# Redesigning a minibinder against a PemK/MazF-family toxin, edit by edit

The target is a type II toxin-antitoxin system toxin of the PemK/MazF family from Campylobacterales; toxins of this family are typically ribonucleases. The sequence used may be a single domain of the protein.

Target sequence: MVGDIYYINMPYSDFTKSKGRPVLVFQSISKDDFLILPLTSNLSREGIKITTEDIADGSLKKDSVIIVPKLTAVDSSLIKGSKFIASLKEKSFLHVKKTLCEKLEC

The binder is an 88-residue minibinder.

Starting binder: GPAEEAEARDRRVARRLLRVTPRLLRRRRLELARARVTNPRTGRVYTVVAVLLGDRVVARAMFDARGRLHPSPSLPASSFPEIVNYPQ

This is the structural model for those sequences.
Amino acid sequence: MVGDIYYINMPYSDFTKSKGRPVLVFQSISKDDFLILPLTSNLSREGIKITTEDIADGSLKKDSVIIVPKLTAVDSSLIKGSKFIASLKEKSFLHVKKTLCEKLEC
Amino acid sequence: GPAEEAEARDRRVARRLLRVTPRLLRRRRLELARARVTNPRTGRVYTVVAVLLGDRVVARAMFDARGRLHPSPSLPASSFPEIVNYPQ
């Protein structure tokens, strides 16, 4: 779960629509709550570029950017009801953690 | 009181979002902010707590009236008029 990429539905700002979007499960906040980071295939977006070289299991159709530091808290039921896409390699996930901490100075 | 209870909840959420204390929030120029948002389709009202870094929303959590998390829409920093800084 943590370090894995899932397809979840996220609402638009006006709540009238939602869109499926790949997200990285970044950190457990509690037993039932998680922090996630969105992915985009827009490679010009600020963030961490990932490719198939960063994938340990599953598959990623397109090179993507993990948008840091845009954290969102969600309930685990959203993740458990969603489709698994891929797992990051340990080194790649560690790089995400380090980059996020540098941006937030944690 | 109600204001003290809301502050305690917001502090708890901030700790969970970034694992930060009120002292760290001030030192790192992070602000904790709160907004009330309404789903215009259903009329449901939610509370969104966000961590801001200047004009950027770097973390957010959306709660219903019972305190359950829902996936929050992307909201700009201007959506958060209420800054809930905590004294040292």

The site on the target is mostly nonpolar. It includes a loop around F15, strand residues L71 to D75, a strand stretch from F26 to L35 that includes the acidic D33, and a C-terminal patch around L100, C101 and L104. K70 adds a positive charge at one edge. In the starting model, binder V37, N39, P40, M62 and P73 surrounded target F15, binder R16 formed a salt bridge with D33, and binder L69 and P71 covered nonpolar surface nearby.

Structures and binding changes alike were computed, and no measurement has confirmed them.

Each variant below was built on the current lead, meaning the best design up to that point.

## D10I

This edit replaced an acidic residue on binder helix 1 with a nonpolar one. D10 had no lasting contact with the target. D10I was predicted to be beneficial for binding relative to the starting design, so it was carried forward. I10 made no target contact either. Elsewhere, binder L17 now rested against target L35, while binder R60 lost its contact with T72. These small shifts don't really explain the gain.

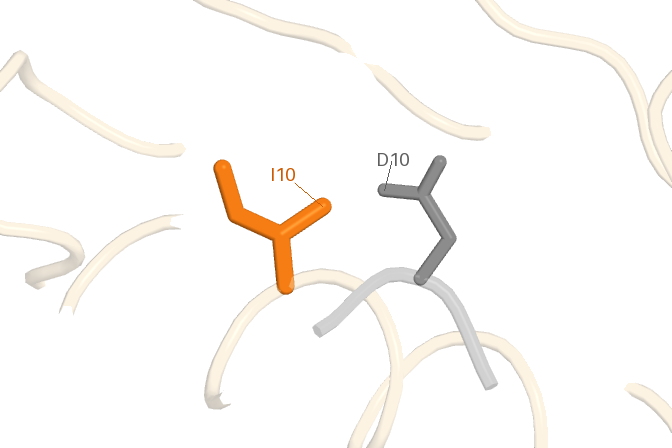
Close-up of D10I, with the old side chain gray and the new one orange; no target residue (blue) is close enough to be drawn. These views use one predicted model apiece and draw its polar contacts as dashes; the description keeps to bonds found in a majority of the models.

## R16K + R27K + Y46E

On the binder, helix residue R16 paired with target D33 and also bonded to S30. Loop residue R27 hydrogen-bonded to the backbone of target E105, and strand residue Y46 lay against F15. With these edits introduced, the binder was predicted to become a weaker one, and the lead was kept. K16 held only S30, K27 kept its backbone bonding and added contact with L104, and E46 touched nothing. A charged glutamate is probably a poor substitute for tyrosine beside aromatic F15, though the three edits can't be separated.

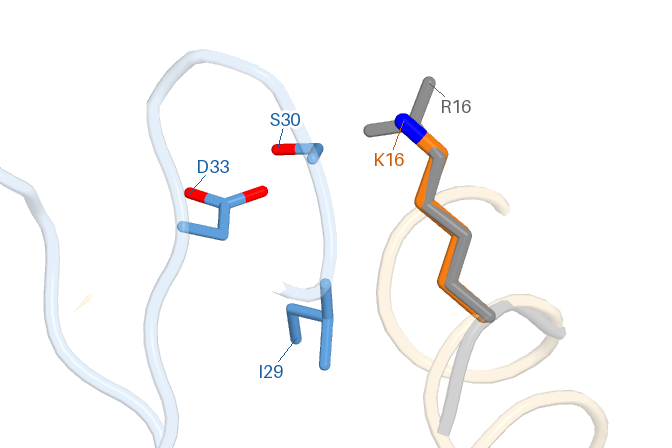
Close-up of R16K, with target residues I29, S30 and D33.

## L17I + R41N + P73A

Binder L17 (helix 1) sat against target L35, loop residue R41 only grazed F15 and T16, and loop residue P73 was lodged against P11, S13 and F15. The binder with L17I + R41N + P73A was a much weaker predicted hit than the current lead, which stayed in place. The whole pose moved, I17 and A73 kept only light contacts, and A73 no longer reached F15. Alanine's smaller nonpolar surface may be part of the reason.

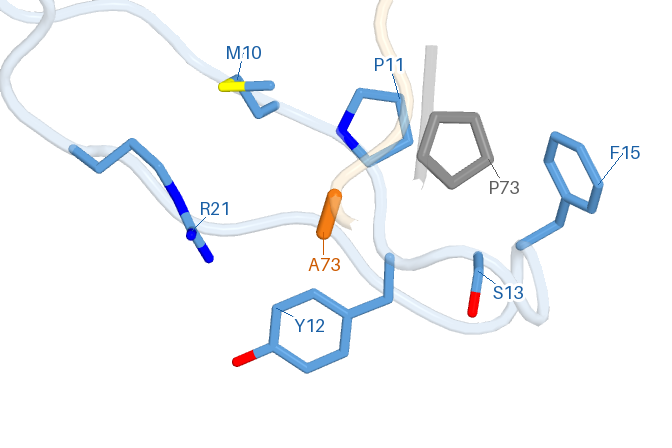
Close-up of P73A, with target residues including P11, Y12, S13 and F15.

## R27T + R41D + M62A

In the lead, binder R27 hydrogen-bonded to the backbone of E105, R41 skimmed F15 and T16, and strand residue M62 covered F15. The target was predicted to associate more readily with this variant than with the current lead, so all three edits were carried forward. T27 lost its bond, but D41 settled against T16 and A62 still met F15. Binder N39 also gained a side-chain hydrogen bond to the backbone of F15. A smaller residue at 62 may suit the F15 loop, but no single edit can be credited.

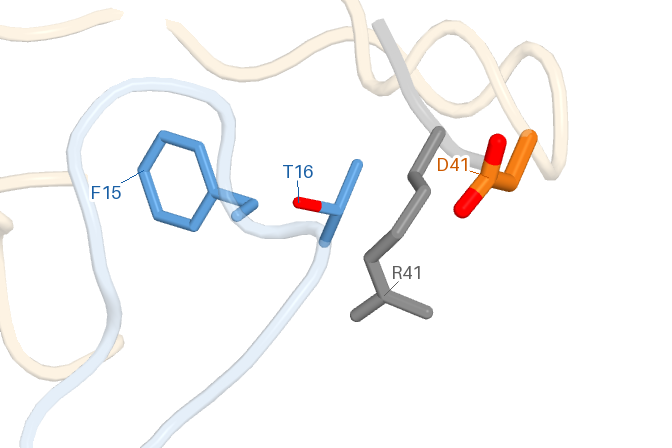
Close-up of R41D, with target residues F15 and T16.

## R16S + V58L + A61M

Binder R16 again paired with target D33 and touched I29 and S30. Strand residue V58 contacted P69 and shared a backbone hydrogen bond with L71, while A61 only brushed A73. Relative to the current lead, this variant was likely to be strongly detrimental to binding, and it was dropped. S16 kept only I29, and L58 moved from P69 to L104. Binder R9 took up a salt bridge with D33, so that charge was still answered. The lost nonpolar contacts of binder V20 and L24 with I29 and F26 are a likelier cost.

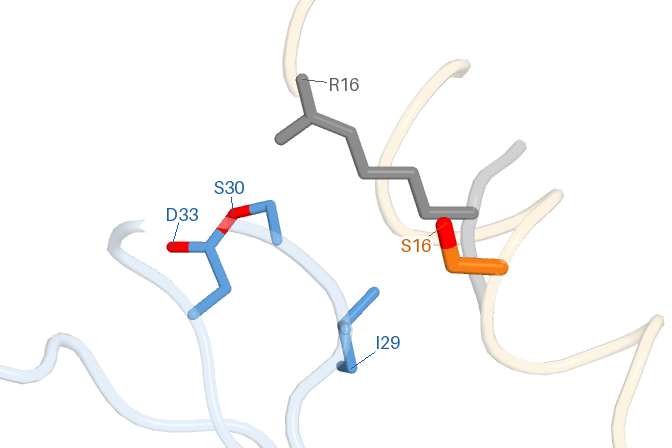
Close-up of R16S, with target residues I29, S30 and D33.

## R16F + L24T + S74P

Binder R16 held D33, I29 and S30. Helix residue L24 covered target F26 and Q27, and loop residue S74 lightly touched S13 and K70. Once these edits were introduced, the binder was predicted to become a far weaker one, leaving the lead unchanged. F16 retained I29 alone, T24 lost F26 and Q27, and P74 moved onto Y12. Swapping a nonpolar leucine for a polar threonine beside F26 is a plausible contributor.

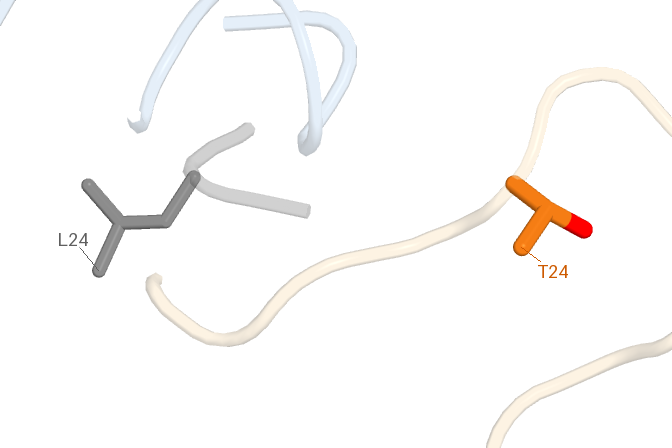
Close-up of L24T; no target residue is close enough to be drawn.

## L17V + R26A + P73L

Binder L17 made light contact with I29, L35 and A73. Loop residue R26 lay against C101 and C106, and P73 nestled among P11, Y12, S13 and F15. The binder with L17V + R26A + P73L was a much weaker predicted hit than the current lead, and was not kept. The pose shifted. V17 met L35 and L73 still reached Y12 and F15, but A26 touched nothing. Alanine is probably too short to replace arginine's contacts there.

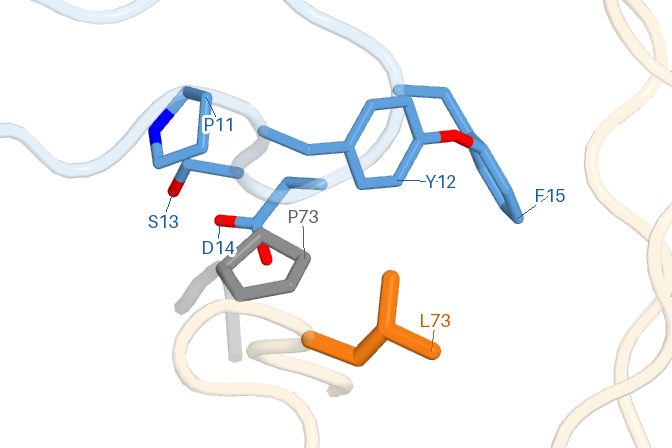
Close-up of P73L, with target residues including P11, Y12, S13 and F15.

## Y46H + A61I + A62V

Binder Y46 and A62 both contacted target F15 from neighboring strands, and A61 lightly touched A73. The target was predicted to associate far less readily with this variant than with the current lead, which was retained. The model found no binding arrangement it could trust, so there are no new contacts to interpret and no reason to offer.

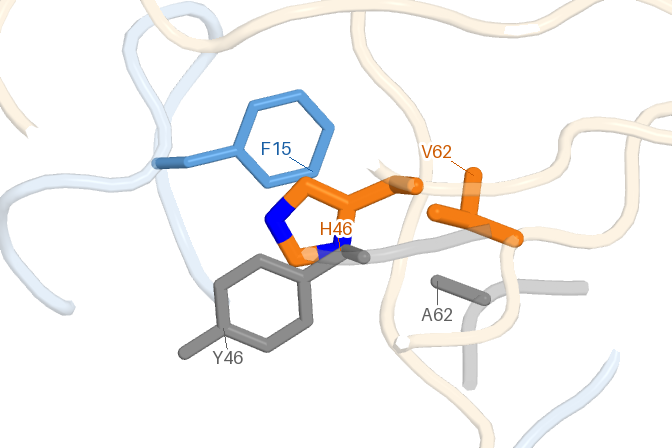
Close-up of A62V and Y46H, with target residue F15.

## T21D + T27R + N39S

Helix residue T21 of the binder grazed L71, and T27 touched nothing. N39 hydrogen-bonded through its side chain to the backbone of F15 and also contacted T16. This variant was likely, relative to the current lead, to be strongly detrimental to binding, and it was set aside. D21 met C106, and R27 bonded to the backbone of E105 and C106, yet S39 lost the F15 bond and most of its contact. Serine's shorter side chain may not reach as asparagine's did.

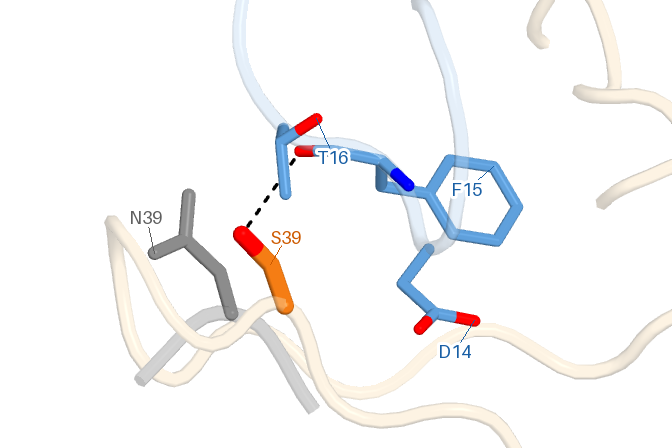
Close-up of N39S, with target residues D14, F15 and T16.

## L25A + P40G + P71R

Binder L25 (helix 1) rested against L100 and L104, loop residue P40 against D14 and T16, and loop residue P71 against M10, P11 and L78. With the three edits in place, the binder was predicted to become a far weaker one, so the lead stood. A25 lost its contacts and G40 nearly did. R71 gained a side-chain hydrogen bond to the backbone of N9 but gave up M10. Alanine and glycine simply offer less surface, which probably hurt.

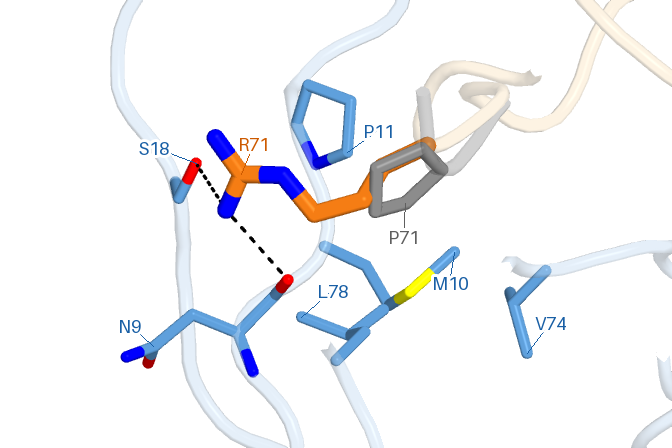
Close-up of P71R, with target residues including N9, M10, P11 and L78.

## P22R + L53K + D55N

Binder P22 (helix 1) and D55 (a loop) had no lasting target contacts, while strand residue L53 lay against L104. The binder with P22R + L53K + D55N was a stronger predicted hit than the current lead, and became the new one. R22 and N55 still touched nothing. K53 formed side-chain hydrogen bonds to the backbone of L104 and E105, which leucine can't do. That may have helped, although the edits weren't tested apart and binder R16 lost its bonds to S30 and D33.

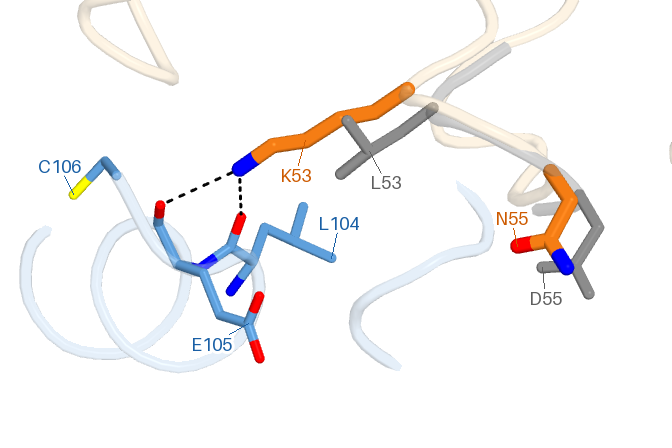
Close-up of L53K and D55N, with target residues L104, E105 and C106.

## R26L + L69F + L75M

Binder R26 contacted C101, strand residue L69 covered D33, A73, V74 and D75, and loop residue L75 just met S13. The target was predicted to associate less readily with this variant than with the current lead, which was kept. F69 preserved every contact of L69, whereas L26 held C101 only loosely and M75 lost S13. The contacts don't show whether the larger aromatic ring at 69 was a problem.

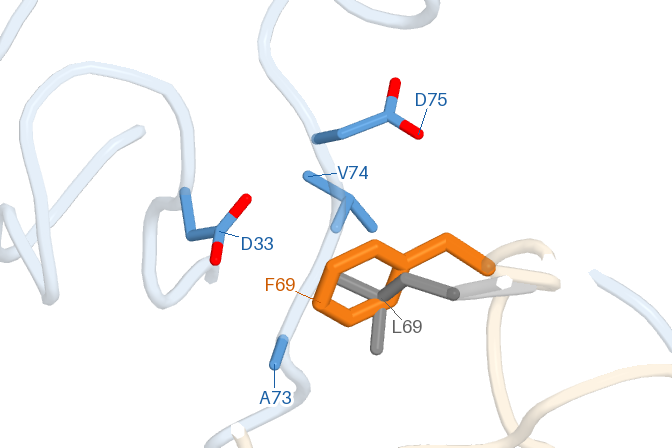
Close-up of L69F, with target residues D33, A73, V74 and D75.

## S74D

Binder S74, in a loop, hydrogen-bonded to target K70. S74D was predicted to be roughly neutral for binding relative to the current lead, so it was not adopted. D74 formed a salt bridge with K70, as opposite charges should. That replaced an existing bond, and contacts from binder R60 to T72 and H70 to F15 disappeared, which may have canceled the benefit.

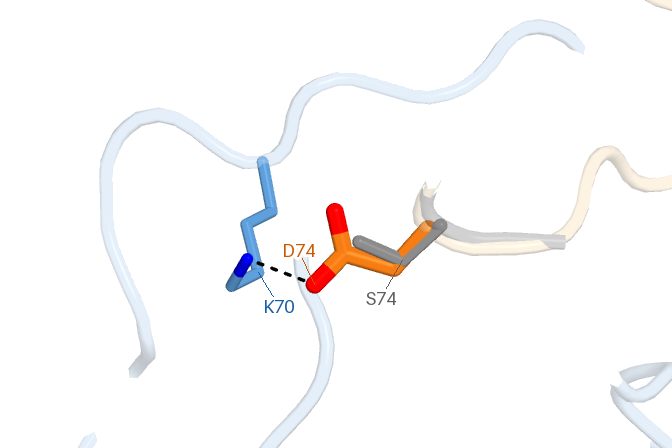
Close-up of S74D, with target residue K70.

## E31R + D41A + R60Q

Binder E31 touched nothing and D41 sat against T16. Strand residue R60 contacted T72 and shared backbone hydrogen bonds with L71 and A73, despite lying near the like-charged K70. With these edits, the binder was predicted to become neither clearly tighter nor clearly weaker, and the lead remained. R31 made no contact, A41 only grazed T16, and Q60 kept the backbone bonds but lost T72. Removing the like charge near K70 may have offset the lost contacts.

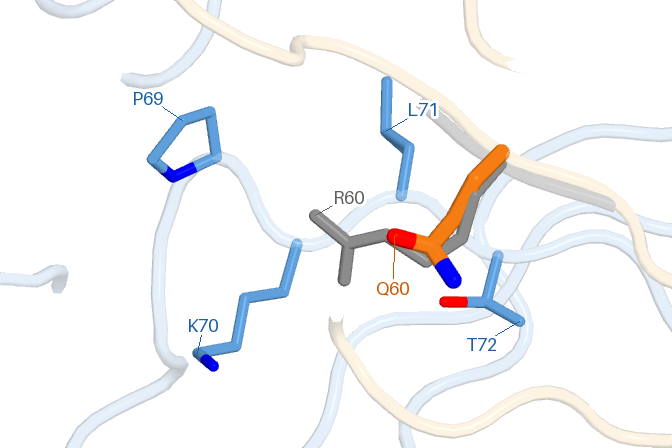
Close-up of R60Q, with target residues P69, K70, L71 and T72.

## R16L + L24V + P71L

In this lead, binder R16 touched S30, L24 covered F26 and Q27, and P71 reached M10, P11, V74 and L78. The binder with R16L + L24V + P71L was a much weaker predicted hit than the current lead, and was discarded. L16 had only faint contact, yet V24 kept both partners and L71 even added I8. Binder L17 lost L35, and K53 lost its bond to E105. These changes look too modest to explain so large a drop.

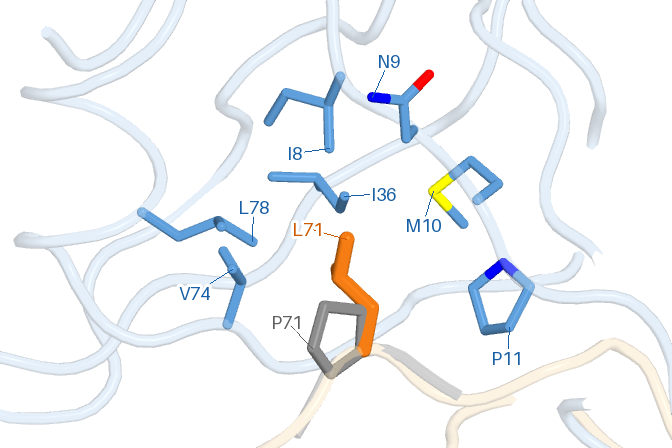
Close-up of P71L, with target residues including I8, M10, P11, V74 and L78.

## A62I

This single edit enlarged binder A62, which faced target F15 from a strand. The target was predicted to associate less readily with the A62I variant than with the current lead, so alanine stayed. The pose shifted and I62 lost F15, as did binder V37, while N39 lost its hydrogen bond to the F15 backbone. The bulkier isoleucine probably crowds this spot in the current lead.

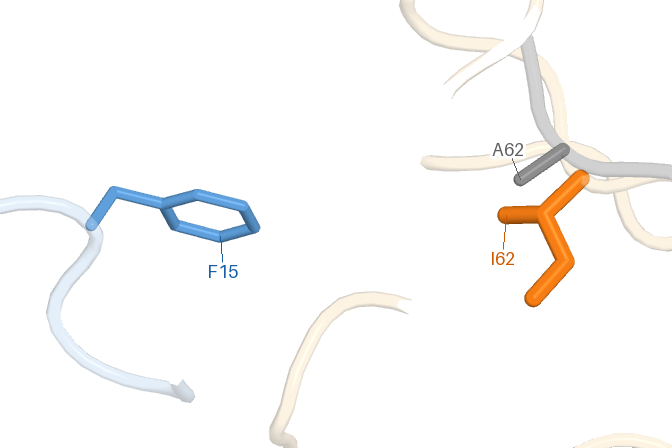
Close-up of A62I, with target residue F15.

## R60L

Binder R60 was tested alone here, with the same T72 contact and backbone bonds to L71 and A73. R60L was predicted to be neutral for binding relative to the current lead, and was not taken up. L60 lost T72 but kept both backbone bonds. Those bonds don't come from the side chain, which likely explains why the change mattered so little.

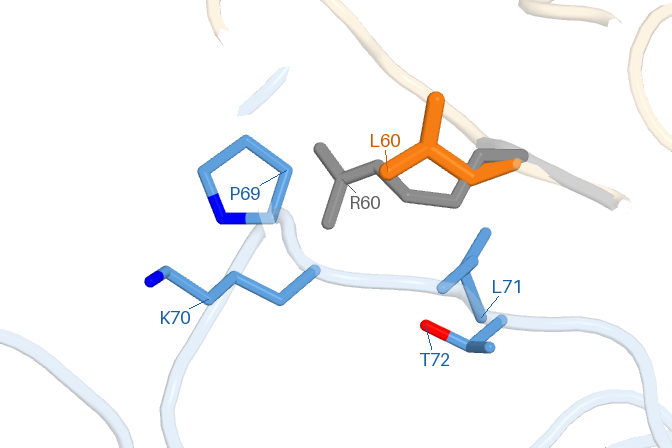
Close-up of R60L, with target residues P69, K70, L71 and T72.

## R56Y + L69A + H70D

Three strand residues of the binder changed: R56, against L104; L69, across D33, A73, V74 and D75; and H70, against F15. With them replaced, the binder was predicted to become a weaker one, and the lead held. Y56 kept L104. A69 retained V74 and gained a backbone hydrogen bond with D75, but lost D33 and A73, and D70 no longer met F15. Alanine's smaller nonpolar surface is a likely factor.

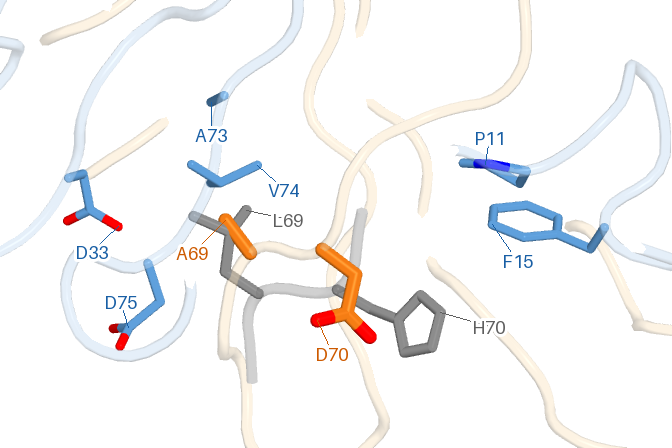
Close-up of L69A and H70D, with target residues including F15, D33, A73, V74 and D75.

## The best design

The best design carried D10I + R27T + R41D + M62A + P22R + L53K + D55N and was predicted to bind far more strongly than the starting binder.

Final binder: GPAEEAEARIRRVARRLLRVTRRLLRTRRLELARARVTNPDTGRVYTVVAVLKGNRVVARAAFDARGRLHPSPSLPASSFPEIVNYPQ

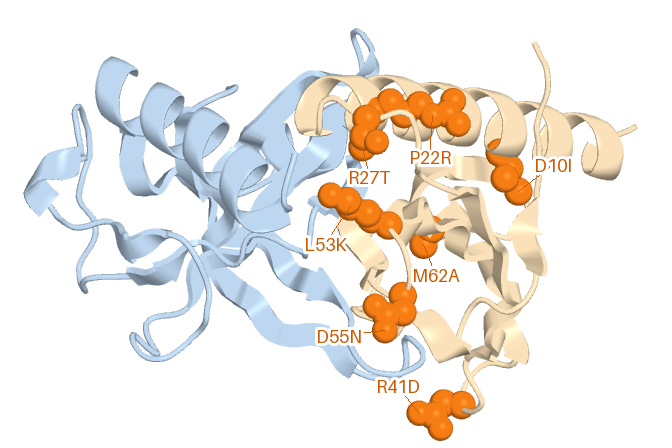
The whole final complex, with the target pale blue, the binder pale orange, and side chains that differ from the start shown as orange spheres.

## What this target wants from a binder

The predictions favor a snug, mostly nonpolar surround for target F15. Binder V37, Y46, A62 and P73 supply it, and N39 adds a side-chain hydrogen bond to the loop's backbone. Position 62 is the best-tested: isoleucine alone was predicted to weaken binding, and valine appeared in a failed combination, so alanine looks best in the current lead. Replacing Y46, N39 or P73 always coincided with predicted losses, but only alongside other edits.

On helix 1, nonpolar L17, L24 and L25 cover L35, F26 and L104, and every variant that changed them was predicted to do much worse. R16 also looks worth keeping, though its salt bridge with D33 was absent from the best design. L69 and P71 cover the central nonpolar surface, and their replacements fared poorly too, again only in combinations.

Toward the C-terminal patch, a lysine at 53 that can bond to the backbone of L104 and E105 appears promising. Some positions are forgiving: R60 tolerated leucine, and S74 tolerated aspartate. D10I is a reminder that an edit can be predicted to help without touching the target at all.

What the predictions advise against is bulk at position 62, and, less certainly, polar or shortened side chains where the binder covers F15, F26 or L104.